Interviewer: The target is an archaeal GIY-YIG nuclease family protein, possibly just one domain: MEKDEIIKEIENRVNSAKEKKYTIWTIGITDNLKRRKKEHDNPKHWKDWKADTEEIARNVEKHFLDKRMKGDTGGGDTPNYVYIF

The starting antibody Fv: VH: DVQLQESGPSLVKPSQTLSLTCSVTGDPDGSNRWSWIRKFPGNRLEYMGFVYLSGRAYYNPSLKSRISITRDTSKNQYYLDLNSVTTEDTATYYCANFQGDYWGQGTLVTVSA VL: DIVLTQSPATLSVTPGNSVSLSCRASQSVHFFLHWYQQKSHESPRLLIKYAKTRDSGIPSRFSGSGSGTDFTLSINSVETEDFGMYFCQQGNKPPLTFGGGTKLEIK

The predicted pose of the binder on its target:
């Protein structure tokens, strides 16, 4: 997916929640969705998307960190998945 | 209105276990990880580790044989145990949320015979 | 471990002047670089997160820049309450690490 497509999907998810706040969400990127989701104890509201490139994934992550979502640690060597929960 | 407060002994003898409690009131936006950090004499900070709400913890490898970070979610309390202390463990100990925007006041622990 | 090297170790400034503090990482931390202030007898205070985003309530005279390995904290028109220690911290790869600090003092 392109950067703007993923951003739109995340905005839709944030705006559909009961609390329409960025600060209650965690955003991250990873090269392994299954491992990362398990590290966070399989969050109920987990959503993820595959970015076309690592640069796209990092740019989406930065975009929402700038909007004050909570961050995670770095995403490994070549992370191209974006997730929120 | 989020407050963190460290509590525990201020003096520990060498070879004993240092045990501290972090008590948390409030928690806007649902912090999911809690950290222990210490400041040595001379202004050096060390990130000791953090614990998830599940109880899984990550430890600084320099401490992993001696450190345990645990929690009691019903009391909103987070615990640090550091085994086999030496005088080099003398420091001010802080608890904080993982994001780093809320810190306790710190507690000085001196390790001395 | 990722080593963060802060320079200078001490920076003397007259209030009203501007300063820049440097933090260099031994390997890329991307934008996972945070800045803390610690005044005497206080806990660390988060100033800047993710290289350039001010934490809530932080005055606009504080700004951050950089990515990868080279990062800068800038303080425009230093005020008397700004004197103290400044630490960078990387959040990219565990173990999470701090820099050695820069002491900002009155000239």

How does it sit?

Designer: VH meets the target around Glu39 to Asp41 and Lys70 to Asp72. VL covers the helix from Arg58 to Asp66 and the loop out to Gly74. Numbering is sequential along each chain, and residues without a VH or VL label are the target's. Every structure and outcome here is computed, not measured.

Interviewer: What happens with VH F98L and VL F31I/Y50H?

Designer: VH Phe98 grazes Thr73, VL Phe31 rests on Glu61, Lys62 and Leu65, and VL Tyr50 contacts Lys62, Leu65 and Gly71. Predicted affinity decreases sharply. No reliable pose emerges, so the three lost rings can't be judged separately.

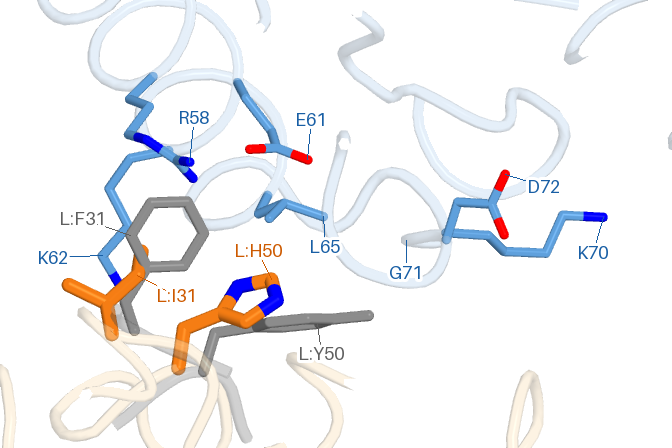
VL F31I/Y50H overlaid on the starting pose near Glu61, Leu65 and Gly71, with old side chains gray, new ones orange and target residues blue. Each close-up shows one of several predicted models, with close polar atoms joined by dashes; the description keeps to bonds found in a majority of the models.

Interviewer: And VH G30V?

Designer: The glycine's backbone hydrogen-bonds to Lys70. Computed binding goes down. Valine keeps that bond, but neighboring VH Asp29 loses its bonds to Thr23 and Lys70, suggesting this loop needs glycine's flexibility.

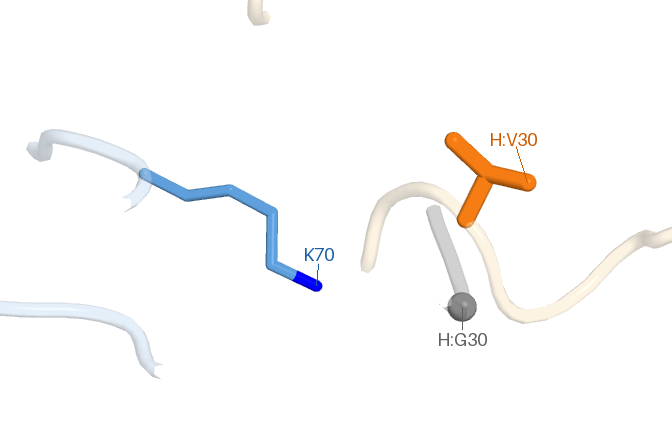
VH G30V beside Lys70.

Interviewer: What about VH D29V/Y52D/R56I?

Designer: VH Asp29 contacts Lys21, Thr23 and Lys70, VH Tyr52 leans on His40, and VH Arg56 bonds to the backbone of Lys38 and Glu39. Predicted affinity decreases steeply, leaving no dependable pose. Putting aspartate near acidic Glu39 and Asp41 may contribute.

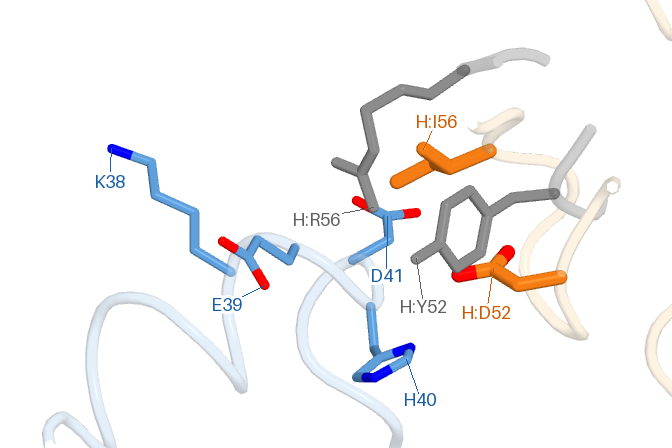
VH Y52D/R56I near Glu39, His40 and Asp41.

Interviewer: Suppose the step is VH G30W/Y52F with VL K49I.

Designer: VH Gly30 bonds to Lys70, VH Tyr52 touches His40, and framework VL Lys49 sits near like-charged Arg68. Binding goes down in the prediction. The phenylalanine covers Glu39 and His40 and the charge pairing disappears, but VH Asp29 loses the same bonds as before, again hinting at the glycine.

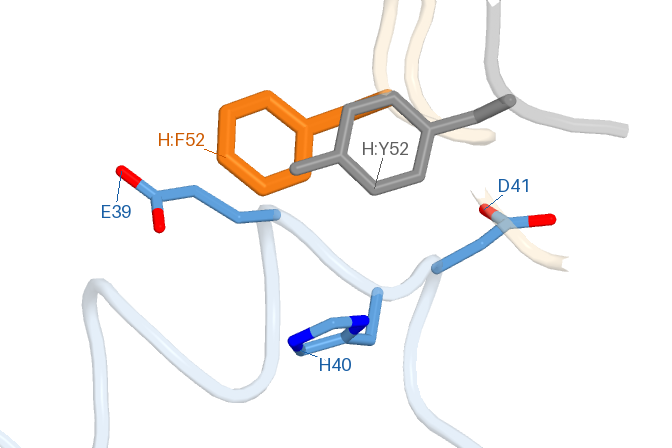
VH Y52F beside Glu39 and His40.

Interviewer: How does VH Y52M with VL F31Y/N92D fare?

Designer: The outgoing rings lie on His40 and the helix, respectively, while VL Asn92 bonds to Gly74, backbone to backbone. Predicted affinity increases, making this the parent sequence, the one later swaps build on. VH Met52 spans Glu39 and His40, and VL Asp92 keeps the backbone bond. VL Tyr31 adds hydrogen bonds to Glu61 and the Arg58 backbone, a plausible source of the gain, though three swaps share it.

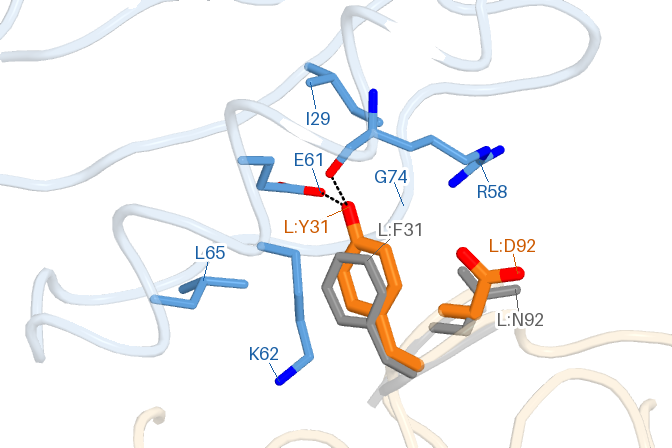
VL F31Y/N92D near Arg58, Glu61 and Gly74.

Interviewer: Then VH M52G/R56K with VL Y31W?

Designer: VH Met52 covers Glu39 and His40, VH Arg56 now pairs with Asp41, and VL Tyr31 grips the helix. Computed binding goes down. Glycine makes no steady contact, lysine only brushes Glu39, and tryptophan touches Arg58 and Lys62 without tyrosine's hydrogen bonds. Any of these losses could matter.

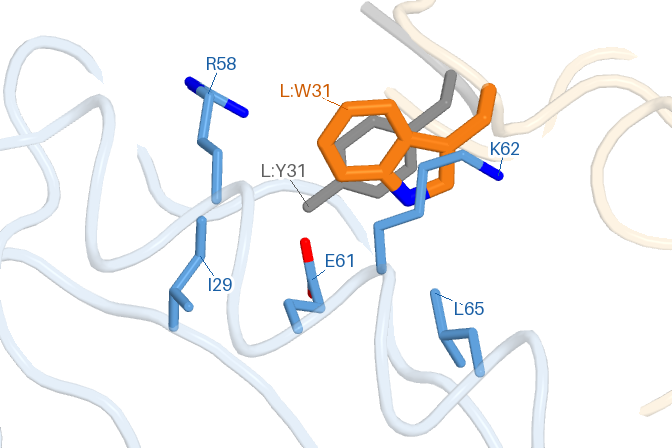
VL Y31W against Arg58 and Lys62.

Interviewer: What does VH L53K do alone?

Designer: The leucine has no steady target contact. Predicted affinity is essentially unchanged, and the parent sequence stays. Lysine finds no lasting partner either.

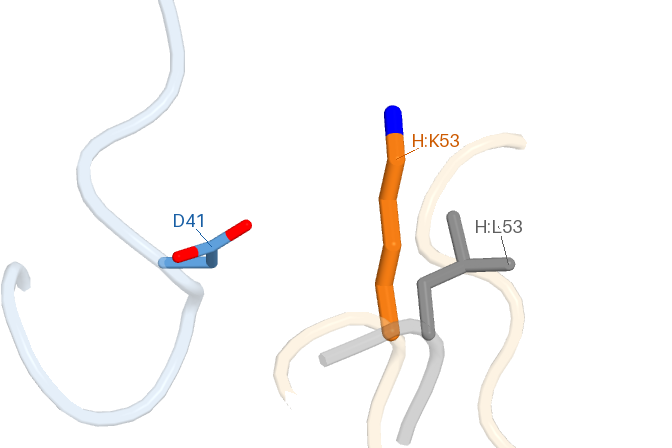
VH L53K near Asp41.

Interviewer: And VL G91S?

Designer: This glycine skims Asp72, Thr73 and Gly74. Computed binding goes up, so the serine joins the parent sequence. Its backbone bonds to that of Gly74, perhaps because serine steadies the binder's loop in a suitable shape.

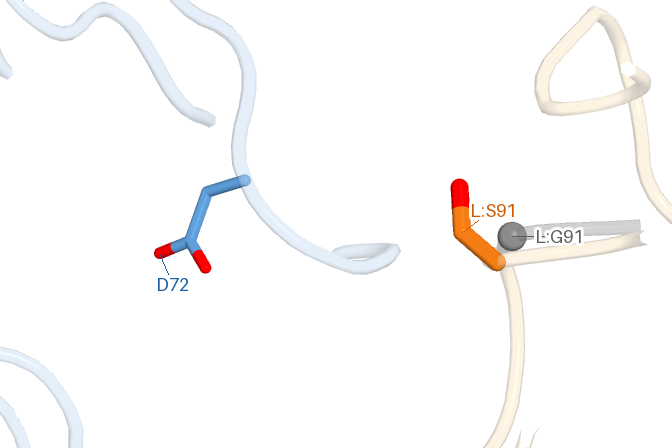
VL G91S near Asp72.

Interviewer: What comes of VL F32W/D55N/S56T?

Designer: VL Phe32 nestles against Glu61, Thr73 and Gly74, and the other two hardly reach Arg68. There is a large decrease in predicted affinity. All three replacements keep those contacts, which leaves the drop unexplained, although tryptophan may be too bulky here.

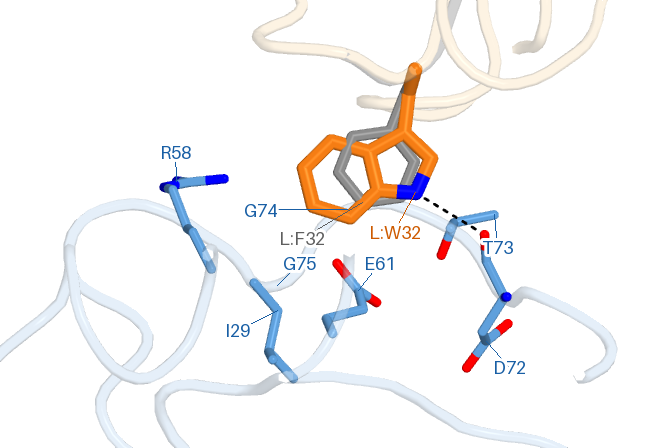
VL F32W among Glu61, Thr73 and Gly74.

Interviewer: How about VH R56Y with VL Y50V/D92T?

Designer: VH Arg56 pairs with Asp41, VL Tyr50 lies across Leu65 and Gly71, and VL Asp92 bonds to Gly74. Computed binding goes down a long way. The new tyrosine trades the salt bridge for packing on Glu39, and threonine keeps the backbone bond. Valine touches Leu65 but seems too short for Gly71.

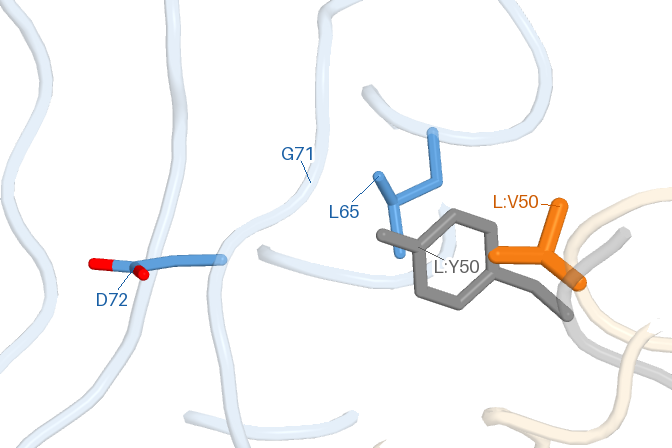
VL Y50V near Leu65 and Gly71.

Interviewer: And VL K49R/D92R/L96T?

Designer: VL Lys49 is near Arg68, VL Asp92 holds Gly74, and VL Leu96 grazes Thr73. Predicted affinity decreases. VL Arg49 remains beside Arg68, and threonine loses touch. VL Arg92 adds a bond to the Gly76 backbone but approaches Arg58, so repulsion may outweigh that gain.

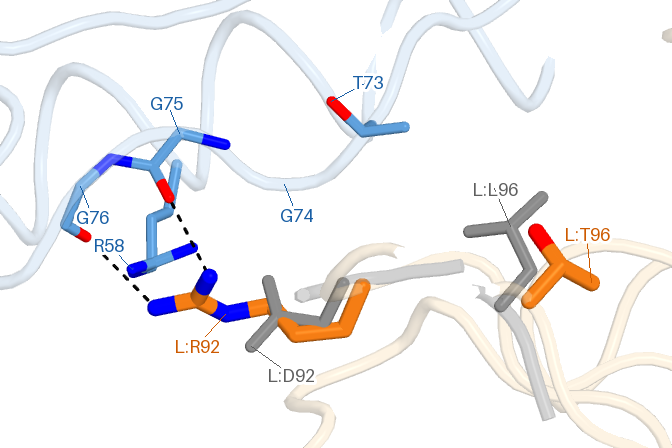
VL D92R/L96T near Arg58, Thr73 and Gly76.

Interviewer: Does VH S54A change anything?

Designer: The serine touches Asp41 and hydrogen-bonds to it. Computed binding holds about level, and the swap isn't kept. Alanine retains only the packing, so that hydrogen bond appears dispensable.

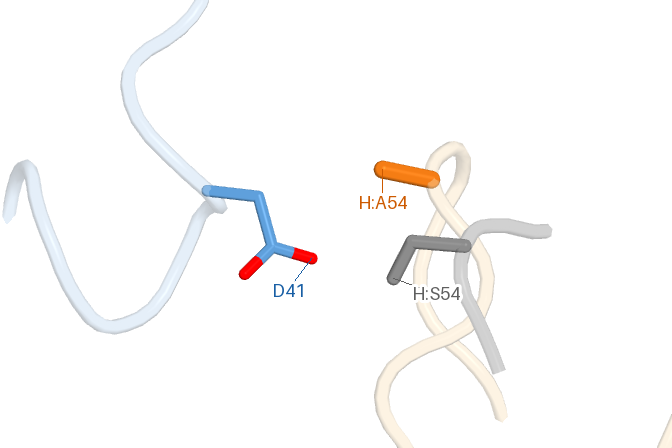
VH S54A beside Asp41.

Interviewer: What about VL Y31S?

Designer: The tyrosine covers Arg58, Glu61, Lys62 and Leu65, with its hydrogen bonds to the helix. Predicted affinity decreases dramatically. Serine just brushes Lys62. A hydroxyl apparently needs the ring to carry it to the helix and supply the packing.

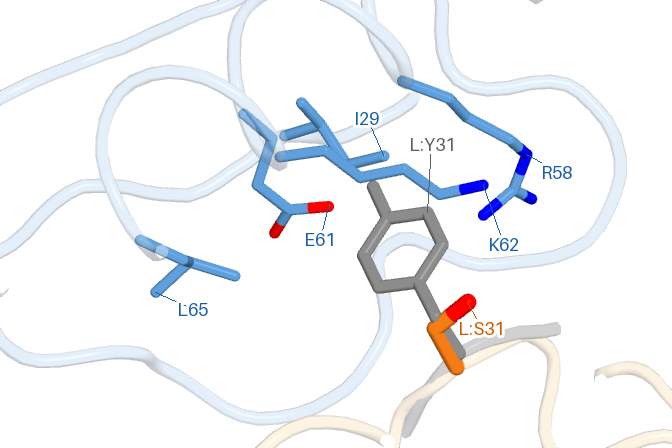
VL Y31S facing Arg58, Glu61, Lys62 and Leu65.

Interviewer: Take VH D29V with VL Y31F/F32K.

Designer: VH Asp29 bonds to Lys70, VL Tyr31 to the helix, and VL Phe32 sits between Glu61 and the Thr73 loop. Computed binding goes down. The lysine gains a salt bridge with Glu61 and bonds to the backbone of Asp72 and Thr73. However, valine loses contact and phenylalanine lacks tyrosine's hydrogen bonds, which may cost more.

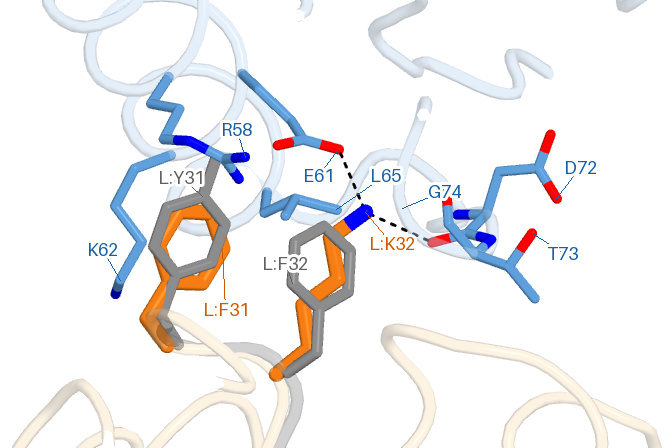
VL Y31F/F32K near Glu61, Asp72 and Thr73.

Interviewer: And VH Q99R with VL R54L/P94L?

Designer: VH Gln99 contacts Lys70 and the Gly71 backbone, VL Arg54 bonds to Arg68 through its backbone, and VL Pro94 has no steady partner. The result is a decrease in predicted affinity. Those contacts persist, but VH Arg99 brings positive charge beside Lys70, a possible cause.

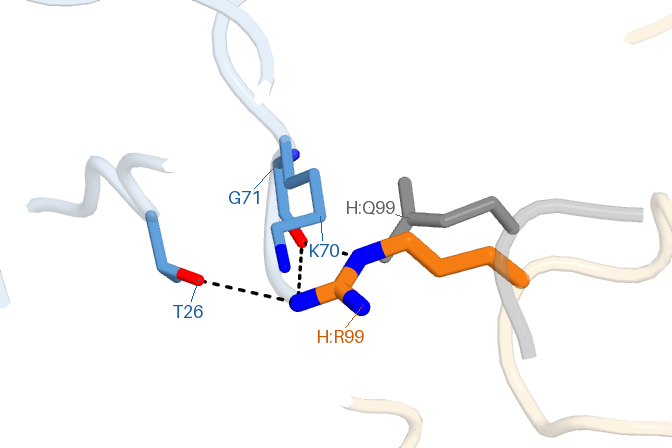
VH Q99R beside Lys70 and Gly71.

Interviewer: What follows from VH R56L with VL H30F/D92N?

Designer: VH Arg56 pairs with Asp41, VL His30 touches and hydrogen-bonds to Arg58, and VL Asp92 holds Gly74. Computed binding stays much the same, as does the parent sequence. Leucine rests on Glu39, phenylalanine on Arg58, and asparagine keeps the backbone bond. The lost polar contacts seem replaceable, perhaps helped by a new bond from VH Tyr58 to Glu39.

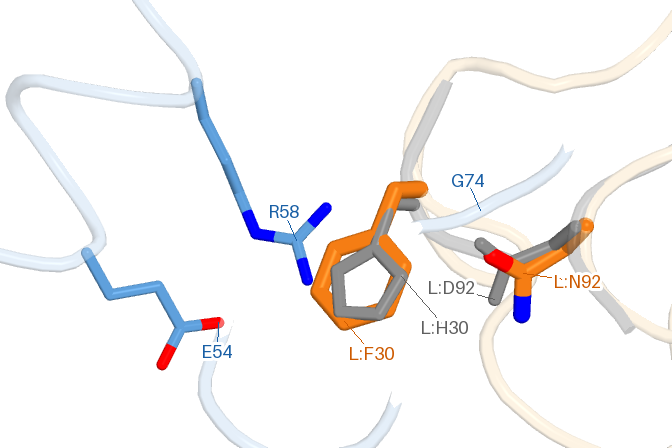
VL H30F/D92N near Arg58 and Gly74.

Interviewer: How about VH L53K with VL H30Y/F32K?

Designer: VH Leu53 has no steady contact, VL His30 engages Arg58, and VL Phe32 meets Glu61, Thr73 and Gly74. Predicted affinity increases, giving a new parent sequence. VH Lys53 now reaches His40 and Asp41, and VL Tyr30 lies against Arg58, although VL Ser91 loses its Gly74 bond. VL Lys32, despite nearby Arg58, again links Glu61 to the backbone of Asp72 and Thr73, this time with VL Tyr31 and VH Asp29 intact. That link may help, but no step isolates it.

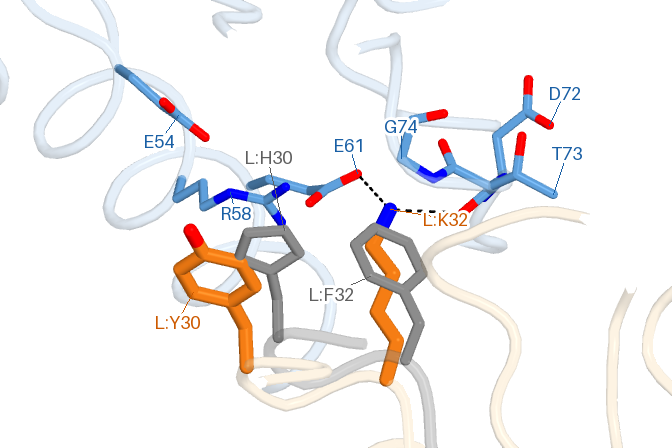
VL H30Y/F32K near Arg58, Glu61, Asp72 and Thr73.

Interviewer: And VL Y50K?

Designer: The tyrosine rests on Leu65 and bonds to the Gly71 backbone. Computed binding goes down sharply. Lysine keeps Leu65 but loses Gly71, as valine did, suggesting that tyrosine's ring and hydroxyl suit the span between them.

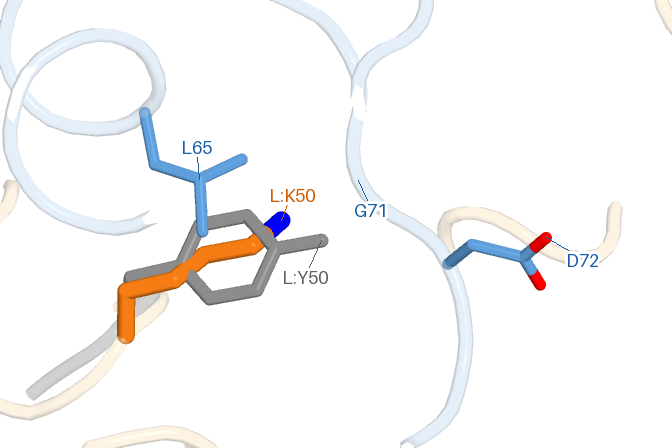
VL Y50K near Leu65 and Gly71.

Interviewer: Which design comes out best?

Designer: The one carrying VH Y52M/L53K and VL H30Y/F31Y/F32K/G91S/N92D. Its predicted affinity is far above the start's, and its modelled interface is confident.

Its sequence: VH: DVQLQESGPSLVKPSQTLSLTCSVTGDPDGSNRWSWIRKFPGNRLEYMGFVMKSGRAYYNPSLKSRISITRDTSKNQYYLDLNSVTTEDTATYYCANFQGDYWGQGTLVTVSA VL: DIVLTQSPATLSVTPGNSVSLSCRASQSVYYKLHWYQQKSHESPRLLIKYAKTRDSGIPSRFSGSGSGTDFTLSINSVETEDFGMYFCQQSDKPPLTFGGGTKLEIK

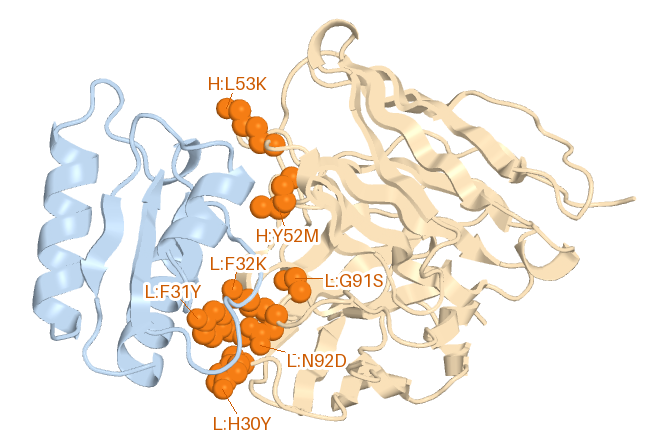
The final complex, with the target pale blue, the binder pale orange and changed side chains as orange spheres.

Interviewer: So what does this target want?

Designer: The predictions most clearly favor two tyrosines: VL Tyr31, packing along the Arg58 to Leu65 helix and hydrogen-bonding to it, and VL Tyr50, joining Leu65 to Gly71. Serine is favored over glycine at VL 91. With less certainty, they favor lysine at VL 32 for Glu61 and the loop backbone, a ring at VL 30 against Arg58, and aspartate at VL 92, which ends up paired with Arg58.

In VH, Arg33 bridges to Asp72, Gln99 bonds to Gly71, and Met52 and Lys53 cover Glu39 to Asp41, while positions 54 and 56 allow some variation. The predictions argue against replacing either key tyrosine or VH Gly30 and, more tentatively, against tryptophan at VL 32 or arginine at VL 92 or VH 99, where the target is already positive.